The target is the head decoration protein D of bacteriophage lambda, a small protein that stabilizes the phage's capsid. The binder is an antibody Fv, with a heavy chain (H:) and a light chain (L:). Residues with a prefix belong to the binder, and those without one belong to the target. Numbers simply run along each chain as shown. Every structure and outcome here comes from a structure prediction model, and none has been tested at the bench.

Target sequence: MNEGFLGRHSLSGERAATDGHPLILQHLPLSAKGKQAALSPGTVMVRVVESGVVGYEPFLSTDADGSMVAVVDTPCDPTGANGEKSALCIVHGCAKEHMLKTGDGVALTDVQLAELAENGIFAV

Starting binder: VH: QVQLQQSGPELVKPGVSVKISCKASGYFFTNSNFYWVKQRPGQGLEWIGWIAPRGSDTKYNEKFKGKATLTADTSSSTASMQLSSLTSEDSAVYFCARFRRPEDTYWGQGTSVTVSS VL: DIVLTQSPASLAVSLGQRATISCRASESIQGQHISTMNWYQQKPGQPPKLLIYRATFLKSGIPARFSGSGSRTDFTLTINPVEADDVATYYCQQLHGRRGTFGSGTKLEIK

The predicted pose of the binder on its target:
Amino acid sequence: MNEGFLGRHSLSGERAATDGHPLILQHLPLSAKGKQAALSPGTVMVRVVESGVVGYEPFLSTDADGSMVAVVDTPCDPTGANGEKSALCIVHGCAKEHMLKTGDGVALTDVQLAELAENGIFAV
Amino acid sequence: QVQLQQSGPELVKPGVSVKISCKASGYFFTNSNFYWVKQRPGQGLEWIGWIAPRGSDTKYNEKFKGKATLTADTSSSTASMQLSSLTSEDSAVYFCARFRRPEDTYWGQGTSVTVSS
Amino acid sequence: DIVLTQSPASLAVSLGQRATISCRASESIQGQHISTMNWYQQKPGQPPKLLIYRATFLKSGIPARFSGSGSRTDFTLTINPVEADDVATYYCQQLHGRRGTFGSGTKLEIK
Repeated sequence: MNEGFLGRHSLSGERAATDGHPLILQHLPLSAKGKQAALSPGTVMVRVVESGVVGYEPFLSTDADGSMVAVVDTPCDPTGANGEKSALCIVHGCAKEHMLKTGDGVALTDVQLAELAENGIFAV
Repeated sequence: QVQLQQSGPELVKPGVSVKISCKASGYFFTNSNFYWVKQRPGQGLEWIGWIAPRGSDTKYNEKFKGKATLTADTSSSTASMQLSSLTSEDSAVYFCARFRRPEDTYWGQGTSVTVSS
Repeated sequence: DIVLTQSPASLAVSLGQRATISCRASESIQGQHISTMNWYQQKPGQPPKLLIYRATFLKSGIPARFSGSGSRTDFTLTINPVEADDVATYYCQQLHGRRGTFGSGTKLEIK
């Protein structure tokens, strides 16, 4: 595909990944707490283990640093009877800095942005 | 098992400063947040501020800016609070709390500070 | 700064009845779809004990007779049924933006 209006396909709605940068996306399984609210693009995620099962949930502004491992790329609604069980997340690549936020909607600090960069997720 | 040990009681004169320490044991000091709480006798809980030892980020309740200074020393796994220019209004029990996430919260035993003339 | 107003300041409830404690924030503490409101129990001479986090989640090891509800500015702690061990002071706490503001407290007594 040539660049321009007919480049790679985009889903409707806003996404956190930047255009034109290489990235790795994964569908990450949500923990029980990760399923309790809609997840917007740019939400920073933590990995948790509950009874030997790996799941992901939002990083909150009160959480200690050192656990941020992924960023929600496209909207995910895990609520309700037909709710999604996983979220499509950036696990490596570039994310739009202005969209990066905690699960409770707080912008990341420079230290938190540096932590994401150590994990291969770069704010641009 | 995480334990928090706060420094012992302080009896001090007005106008001086005091430093209260909160020593953590366990393997998550730099991956923990600490916050400090004041409680005067017979009164409620009053938030003083937060410190994240990773990067030494702090945030203060506006009421305590200029009164309290929060620091963290990763080499000794100790969070500290200095209270300056003490008055009788600063007489209280001071708690530290350590947590990684809300459900994983540990409180210190409290440090009594008495300011008397 | 956010102000948390608890009501009532004190509450006397018979054993086996329901106790309801309200906490109102001076502005919304909801970020996106999450309200970061905690509830604590404190007995004399002890540090606070976490009961409820994120407005509605019961802390592991806390009896199910404690529950939390609400969002944005209006939050409720419910104790049902009240037992003798519940004599304590209860505090709400908001945590949005690494703030840790506490409510004024509600003292629960057995009637």

The site combines a helix bearing Lys33 and Gln36, an acidic loop with Asp63 and Asp65, and a second loop around Asp104. Each trial edits the incumbent, the best design so far, and an edit is carried forward only if the prediction improves.

## Trial 1: H:p.Phe99Tyr and L:p.Arg54Tyr

Problem: A tyrosine offers both a ring and a hydroxyl. Does the binder bind the target better with H:p.Phe99Tyr in heavy CDR3 and L:p.Arg54Tyr in light CDR2?

Solution: No, much worse, by prediction; the incumbent stays. Before the edits, H:Phe99 packs against Thr62 and L:Arg54 against Leu60. Afterwards the model settles on no reliable pose, so neither new contact can be read. Losing the arginine's charge may matter, but the trial doesn't separate the two edits.

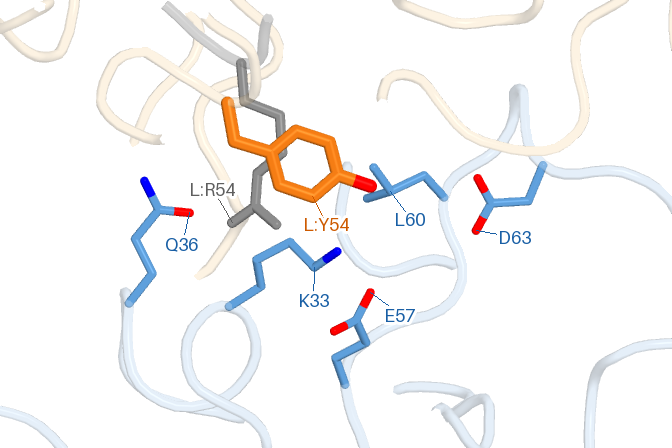
L:p.Arg54Tyr, old side chain in gray and new in orange, with the target's Lys33, Gln36, Glu57, Leu60 and Asp63 in blue. In every panel, a dashed line is a polar contact in that particular model; a bond that most other predictions lack is treated as absent in the text.

## Trial 2: L:p.His33Gly

Problem: Light CDR1 brings a bulky, polar ring close to small, greasy alanines. Would L:p.His33Gly, which removes that side chain, hurt how this binder sticks to the target?

Solution: No, it is predicted to help, and glycine joins the incumbent. L:His33 makes only slight contact with Ala37 and Ala38; L:Gly33 keeps a light touch on Ala37. Nearby, L:Thr36 stops packing on Asp104, so the gain comes despite a lost contact. Relief from an ill-matched side chain is a plausible reason.

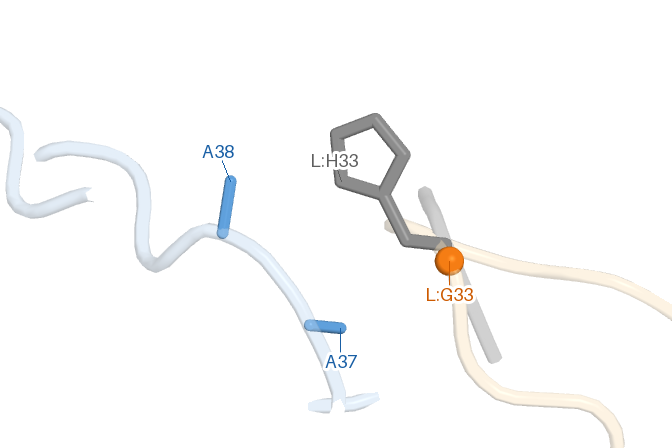
L:p.His33Gly beside the target's Ala37 and Ala38.

## Trial 3: H:p.Asn31Asp and H:p.Arg101Pro

Problem: The target's loop here is rich in acid, so charge on the binder matters. What's the effect of H:p.Asn31Asp in CDR1 with H:p.Arg101Pro in CDR3 on binding to the target?

Solution: Negative, and strongly so in the prediction; the incumbent stays. H:Arg101 forms salt bridges with Glu57 and Asp63, while H:Asn31 lies lightly against Ala64 and Asp65. The variant has no dependable pose. Proline cannot replace arginine's positive charge, which probably contributes, though the added aspartate may share the blame.

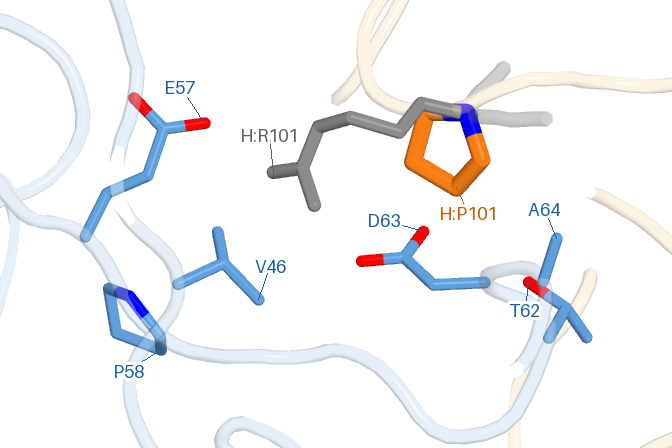
H:p.Arg101Pro, with the variant laid onto the earlier design's pose, near the target's Val46, Glu57, Pro58, Thr62, Asp63 and Ala64.

## Trial 4: H:p.Ser32Arg

Problem: A small serine in heavy CDR1 sits near an alanine. Could H:p.Ser32Arg, long and charged, cost the binder some of its grip on the target?

Solution: Yes, the predicted grip loosens greatly, and serine stays. Both H:Ser32 and H:Arg32 only brush Ala64, and elsewhere the backbone of L:Gly97 even gains a hydrogen bond to Ser61. The listed contacts therefore don't account for the drop. Arginine's extra bulk is one possible cause.

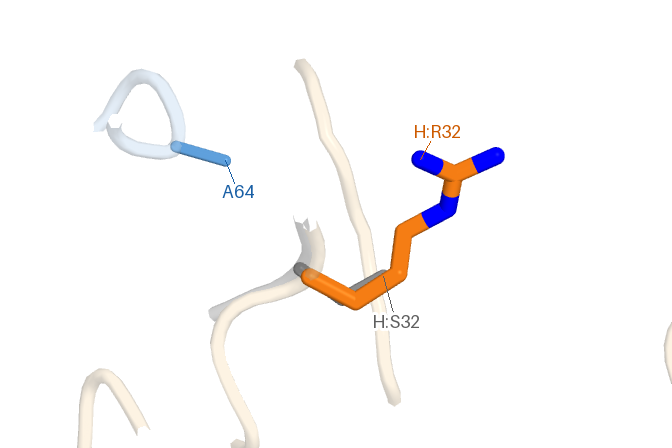
H:p.Ser32Arg beside the target's Ala64.

## Trial 5: L:p.Gly31Tyr, L:p.Arg98Leu and L:p.Arg99Leu

Problem: Light CDR1 has room for a ring, and light CDR3 carries two neighboring positive charges. Does the variant with L:p.Gly31Tyr, L:p.Arg98Leu and L:p.Arg99Leu hold on to the target more tightly?

Solution: Seemingly not; its grip is predicted to loosen badly, and the incumbent stays. Beforehand, L:Gly31 lies near Gly103, Asp104 and Gly105, L:Arg98 packs on Ser61, and L:Arg99 grazes Thr62. No trustworthy pose emerges afterwards. Removing two positive charges near an acidic surface may hurt, but the three edits can't be told apart.

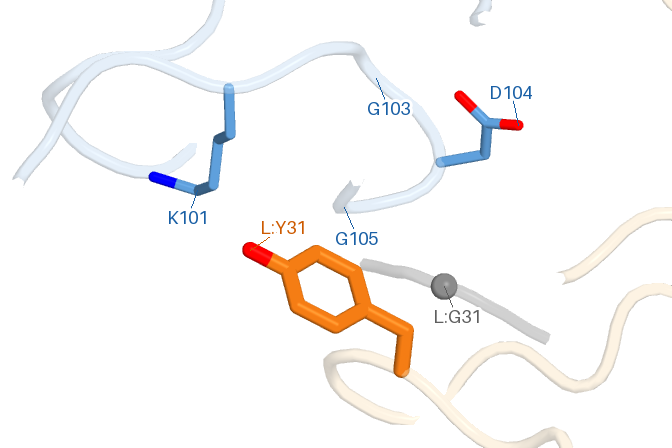
L:p.Gly31Tyr near the target's Lys101, Gly103, Asp104 and Gly105.

## Trial 6: H:p.Ala52Lys and H:p.Phe99Gln

Problem: An alanine in heavy CDR2 leaves the acidic loop unanswered, while CDR3 places a greasy ring by a threonine. Does the binder bind the target better with H:p.Ala52Lys and H:p.Phe99Gln?

Solution: Yes, better, according to the model, and both edits join the incumbent. H:Ala52 has no lasting contact with the target; H:Lys52 forms a salt bridge with Asp65 and its side chain hydrogen-bonds the backbone of Asp63. H:Phe99 packs on Thr62, whereas H:Gln99 only skims Thr62 and Ala64. The lysine's opposite charge is the likelier source of the gain, though neither edit is tested alone.

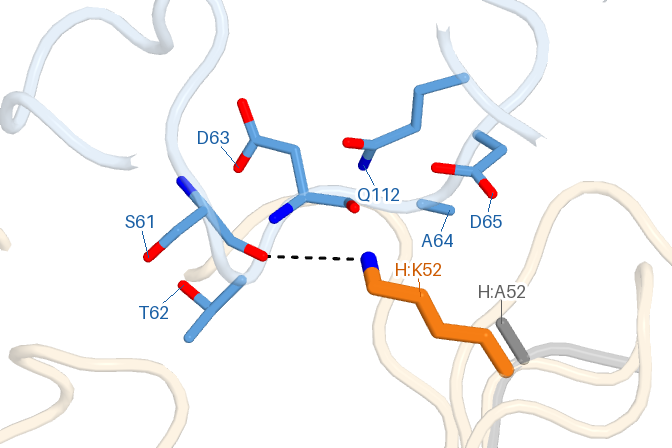
H:p.Ala52Lys with the target's Ser61, Thr62, Asp63, Ala64, Asp65 and Gln112.

## Trial 7: H:p.Gly55Tyr, L:p.Gly31Ser and L:p.Leu95Tyr

Problem: Two glycines and a leucine leave space for larger or more polar groups. Would H:p.Gly55Tyr, L:p.Gly31Ser and L:p.Leu95Tyr together hurt how this binder sticks to the target?

Solution: Yes, they are predicted to hurt a great deal, and the incumbent stays. Yet contacts are gained: H:Tyr55 packs on Val111, and the side chain of L:Ser31 hydrogen-bonds the backbone of Asp104. L:Tyr95 still packs on Thr62, as L:Leu95 does. One loss stands out, the hydrogen bond from H:Asn33's side chain to the backbone of Asp63. Added bulk may disturb that polar contact.

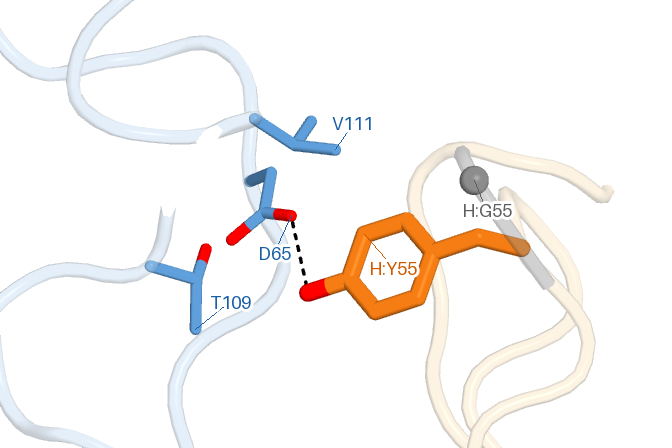
H:p.Gly55Tyr near the target's Asp65, Thr109 and Val111.

## Trial 8: H:p.Ser32Arg, H:p.Asn33Leu and L:p.His96Phe

Problem: Exposed backbone on the target needs polar partners. What's the effect of H:p.Ser32Arg, H:p.Asn33Leu and L:p.His96Phe on binding to the target?

Solution: Negative, the model predicts, and the incumbent stays. H:Asn33's side chain hydrogen-bonds the backbone of Thr62 and Asp63; H:Leu33 can only pack on Thr62. Residues H:32 and L:96 keep their faint contacts with Ala64 and Asp104. Leucine's lack of polarity is a sensible explanation, but H:Arg32, harmful alone in trial 4, is also present.

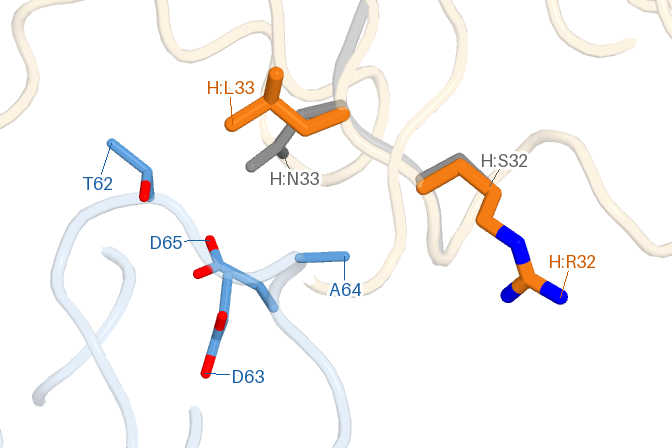
H:p.Asn33Leu and H:p.Ser32Arg near the target's Thr62, Asp63, Ala64 and Asp65.

## Trial 9: L:p.Arg98Leu

Problem: An arginine in light CDR3 can use its charge or merely its length. Could L:p.Arg98Leu, which keeps only a greasy chain, cost the binder some of its grip on the target?

Solution: No, the predicted grip stays about as before, so the incumbent keeps arginine. Both L:Arg98 and L:Leu98 pack on Ser61, while L:Tyr53 loses its packing on Lys33. The charge seems dispensable at this position.

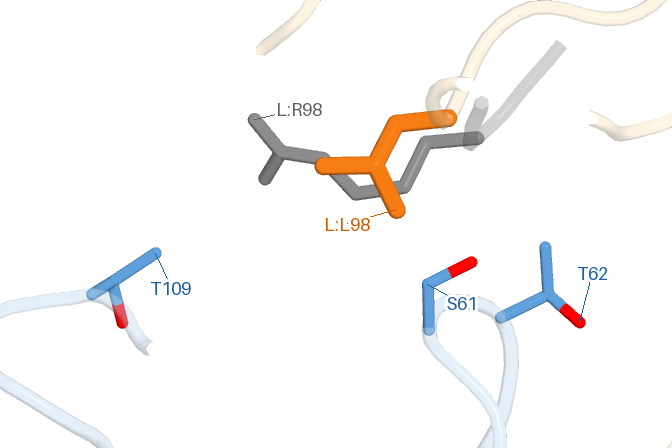
L:p.Arg98Leu near the target's Ser61, Thr62 and Thr109.

## Trial 10: L:p.His96Phe and L:p.Gly97Lys

Problem: Light CDR3 approaches both an acidic residue and a greasy valine. Does the variant with L:p.His96Phe and L:p.Gly97Lys hold on to the target more tightly?

Solution: Seemingly not; its grip is predicted to stay similar, and neither edit is kept. Position L:96 touches Asp104 lightly with either ring. L:Gly97 brushes Ser61, whereas L:Lys97 packs on Val106. Meanwhile H:Arg54 loses a salt bridge with Glu118, which may offset the new contact.

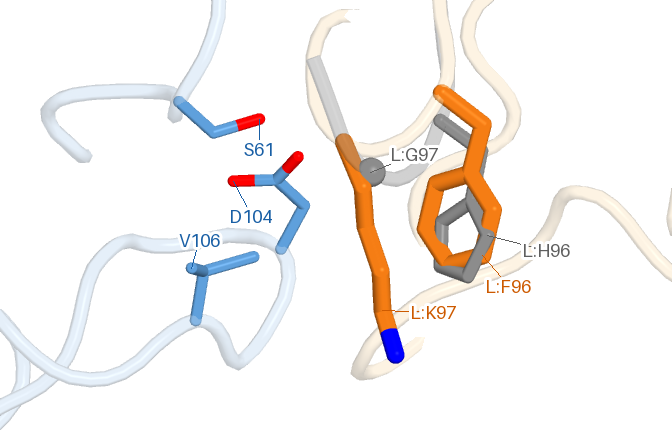
L:p.Gly97Lys and L:p.His96Phe near the target's Ser61, Asp104 and Val106.

## Trial 11: L:p.Gly31Tyr, L:p.Gly97Lys and L:p.Arg98Leu

Problem: The loop around Asp104 offers surface that two glycines leave mostly uncovered. Does the binder bind the target better with L:p.Gly31Tyr, L:p.Gly97Lys and L:p.Arg98Leu?

Solution: Yes, better, by prediction, and all three join the incumbent. L:Gly31 scarcely meets the loop; L:Tyr31 packs on Lys101, Asp104 and Gly105. L:Lys97 packs on Val106, and its backbone hydrogen-bonds Asp104. L:Leu98 still packs on Ser61 and adds a backbone hydrogen bond to it. L:Gln32 gives up several contacts in exchange. The tyrosine's larger surface probably helps, since leucine alone changes little, but the trio may also work jointly.

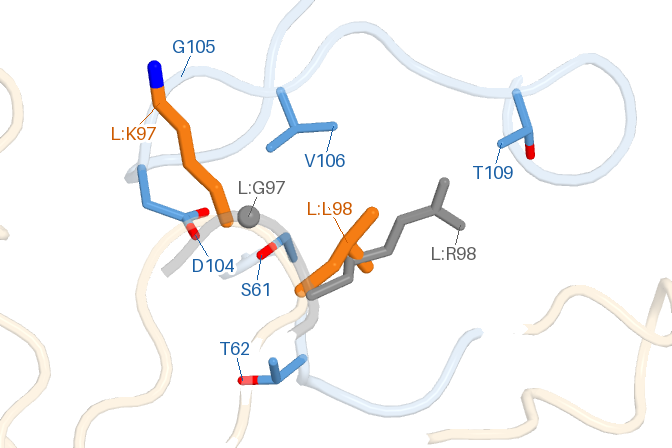
L:p.Arg98Leu and L:p.Gly97Lys near the target's Ser61, Thr62, Asp104, Gly105, Val106 and Thr109.

## Trial 12: H:p.Asn31Asp, H:p.Gly55Ser and H:p.Arg100Ile

Problem: Beside an acidic loop, the binder's balance of charge is delicate. Would H:p.Asn31Asp, H:p.Gly55Ser and H:p.Arg100Ile hurt how this binder sticks to the target?

Solution: Yes, they are predicted to hurt badly, and the incumbent stays. H:Asn31 lightly meets Ala64, Asp65 and Gly66; H:Asp31 meets only Ala64. H:Ser55 gains packing on Val111, and H:Ile100 keeps the backbone-to-backbone hydrogen bond with Ala64. L:Leu95 no longer packs on Thr62. An added negative charge and a lost positive one both suit this loop poorly, a likely but unseparated cause.

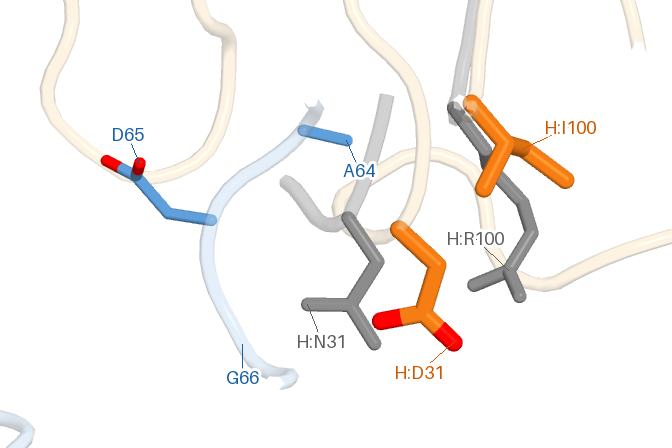
H:p.Arg100Ile and H:p.Asn31Asp near the target's Ala64, Asp65 and Gly66.

## Trial 13: H:p.Ser32Ala, L:p.Met37Leu and L:p.Leu95Met

Problem: Small changes of shape or polarity can still unsettle a packed interface. What's the effect of H:p.Ser32Ala, L:p.Met37Leu and L:p.Leu95Met on binding to the target?

Solution: Negative, in the model's estimate, and the incumbent stays. The edited sites hardly change: H:32 still grazes Ala64, L:37 has no lasting contact, and L:95 still packs on Thr62. The losses are in light CDR2, where L:Arg54 drops hydrogen bonds to Lys33 and Gln36 and L:Phe57 leaves Ala32. The contacts don't show which edit is responsible.

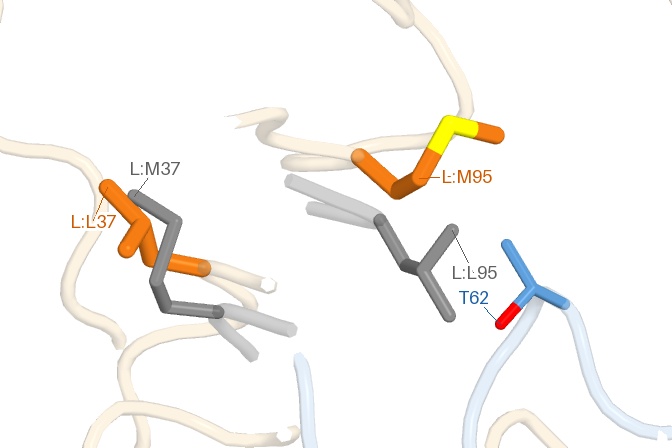
L:p.Leu95Met and L:p.Met37Leu near the target's Thr62.

## Trial 14: H:p.Asn31Tyr, H:p.Arg101Tyr and L:p.Leu98Ile

Problem: Rings bring surface but no positive charge to meet the target's acids. Could H:p.Asn31Tyr, H:p.Arg101Tyr and L:p.Leu98Ile cost the binder some of its grip on the target?

Solution: Yes, the predicted grip loosens greatly, and the incumbent stays. H:Arg101 lies close to Val46, Val48, Glu57 and Asp63, and L:Leu98 packs on Ser61. With all three edits the model finds no firm pose. Losing arginine's charge beside two acids is a reasonable suspect, not isolated here.

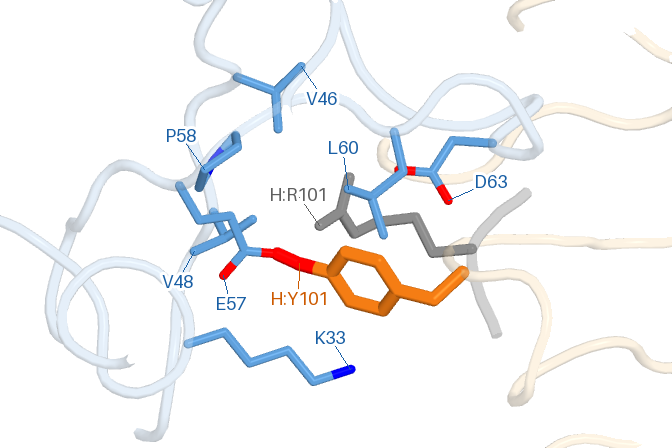
H:p.Arg101Tyr near the target's Lys33, Val46, Val48, Glu57, Pro58, Leu60 and Asp63.

## Trial 15: H:p.Asn31Asp and H:p.Arg100Ile

Problem: This pair repeats trial 12 with H:Gly55 left intact, so it probes charge with one fewer change. Does the variant with H:p.Asn31Asp and H:p.Arg100Ile hold on to the target more tightly?

Solution: Seemingly not; its grip is predicted to loosen, and the incumbent stays. The drop is smaller than in trial 12, which suggests that H:Ser55 adds harm there. H:Asp31 stays lightly against Ala64 and Asp65, and H:Ile100 keeps its backbone bond to Ala64. L:Leu95 again loses Thr62. The shift toward negative charge remains a plausible cause.

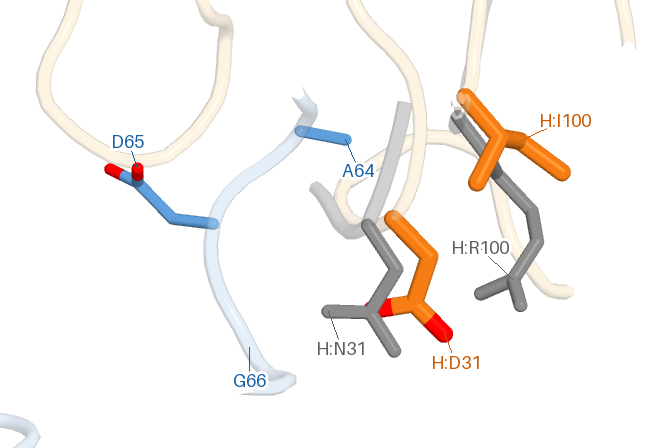
H:p.Arg100Ile and H:p.Asn31Asp near the target's Ala64, Asp65 and Gly66.

## Trial 16: H:p.Lys52Arg

Problem: Lysine and arginine carry the same charge but differ in size and shape. Does the binder bind the target better with H:p.Lys52Arg?

Solution: No, much worse, by prediction, and lysine stays. Either side chain forms the salt bridge with Asp65 and hydrogen-bonds the backbone of Ser61 and Asp63. The losses are on the light chain, including the backbone hydrogen bond from L:Lys97 to Asp104. Arginine's bulkier end group may fit less well, but the contacts don't fully explain so large a drop.

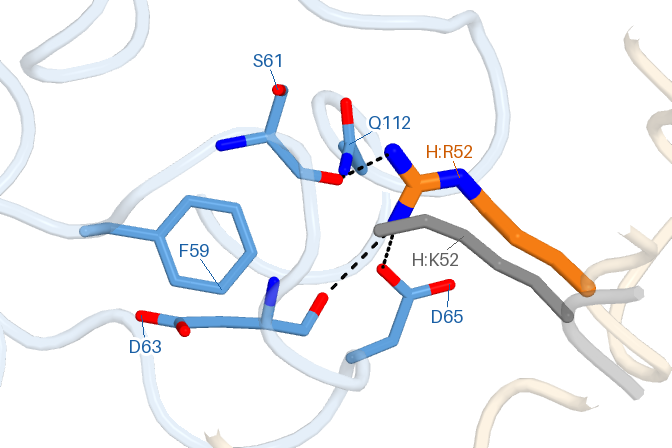
H:p.Lys52Arg near the target's Phe59, Ser61, Asp63, Asp65 and Gln112.

## Trial 17: H:p.Arg101Tyr

Problem: Trial 14 changes three residues at once, leaving the role of this arginine open. Would H:p.Arg101Tyr alone hurt how this binder sticks to the target?

Solution: Yes, it is predicted to hurt badly, and arginine stays. H:Arg101 sits near Val46, Val48, Glu57 and Asp63, while H:Tyr101 yields no pose the model trusts. This single edit is enough to undo the predicted binding. Tyrosine's missing positive charge, next to two acids, is the simplest explanation.

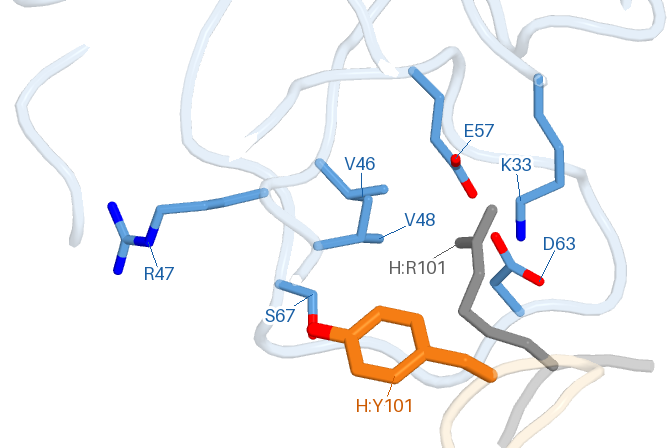
H:p.Arg101Tyr near the target's Lys33, Val46, Arg47, Val48, Glu57, Asp63 and Ser67.

## The resulting design

The best design is the incumbent from trial 11, predicted to bind far better than the starting one. It carries H:p.Ala52Lys, H:p.Phe99Gln, L:p.Gly31Tyr, L:p.His33Gly, L:p.Gly97Lys and L:p.Arg98Leu.

Final binder: VH: QVQLQQSGPELVKPGVSVKISCKASGYFFTNSNFYWVKQRPGQGLEWIGWIKPRGSDTKYNEKFKGKATLTADTSSSTASMQLSSLTSEDSAVYFCARQRRPEDTYWGQGTSVTVSS VL: DIVLTQSPASLAVSLGQRATISCRASESIQYQGISTMNWYQQKPGQPPKLLIYRATFLKSGIPARFSGSGSRTDFTLTINPVEADDVATYYCQQLHKLRGTFGSGTKLEIK

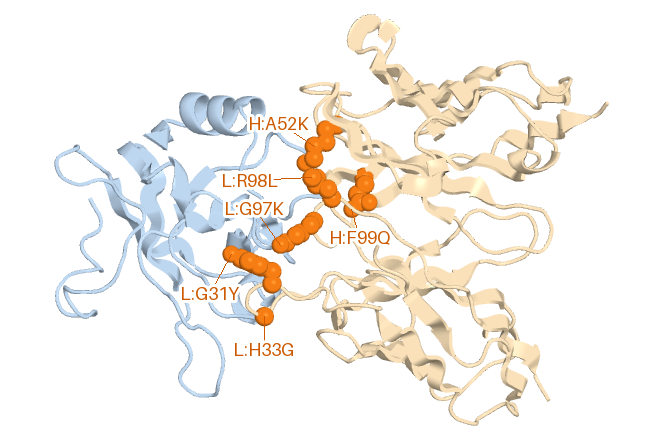
The whole final complex, target in pale blue and binder in pale orange, with the side chains that differ from the start as orange spheres.

## What this target wants from a binder

The predictions favor positive charge facing the acidic loop, in the right form. At H:52 that means lysine: it arrives in a winning pair, and arginine alone is much worse. At H:101 it means arginine, since tyrosine alone is ruinous. H:Arg100 also looks worth keeping, though isoleucine is tried there only in company. Aspartate at H:31 appears only in losing combinations, so asparagine is the safer choice.

Heavy CDR1 and CDR2 favor small or polar residues. H:Ser32 should not become arginine, and alanine fares poorly in company. H:Asn33 suits the exposed backbone of Thr62 and Asp63. H:Gly55 is best left alone, as serine there seems to add harm.

On the light chain, glycine at L:33 is a clear predicted gain. Tyrosine at L:31, lysine at L:97 and leucine at L:98 work as a set around Asp104, Val106 and Ser61, with their separate shares unknown. L:Arg54 and L:Leu95 are better kept, though their replacements are never tested alone.

Avoid removing positive charge near Glu57 and Asp63, and avoid judging an edit by contacts gained: trial 7 adds several and is still predicted to bind much worse.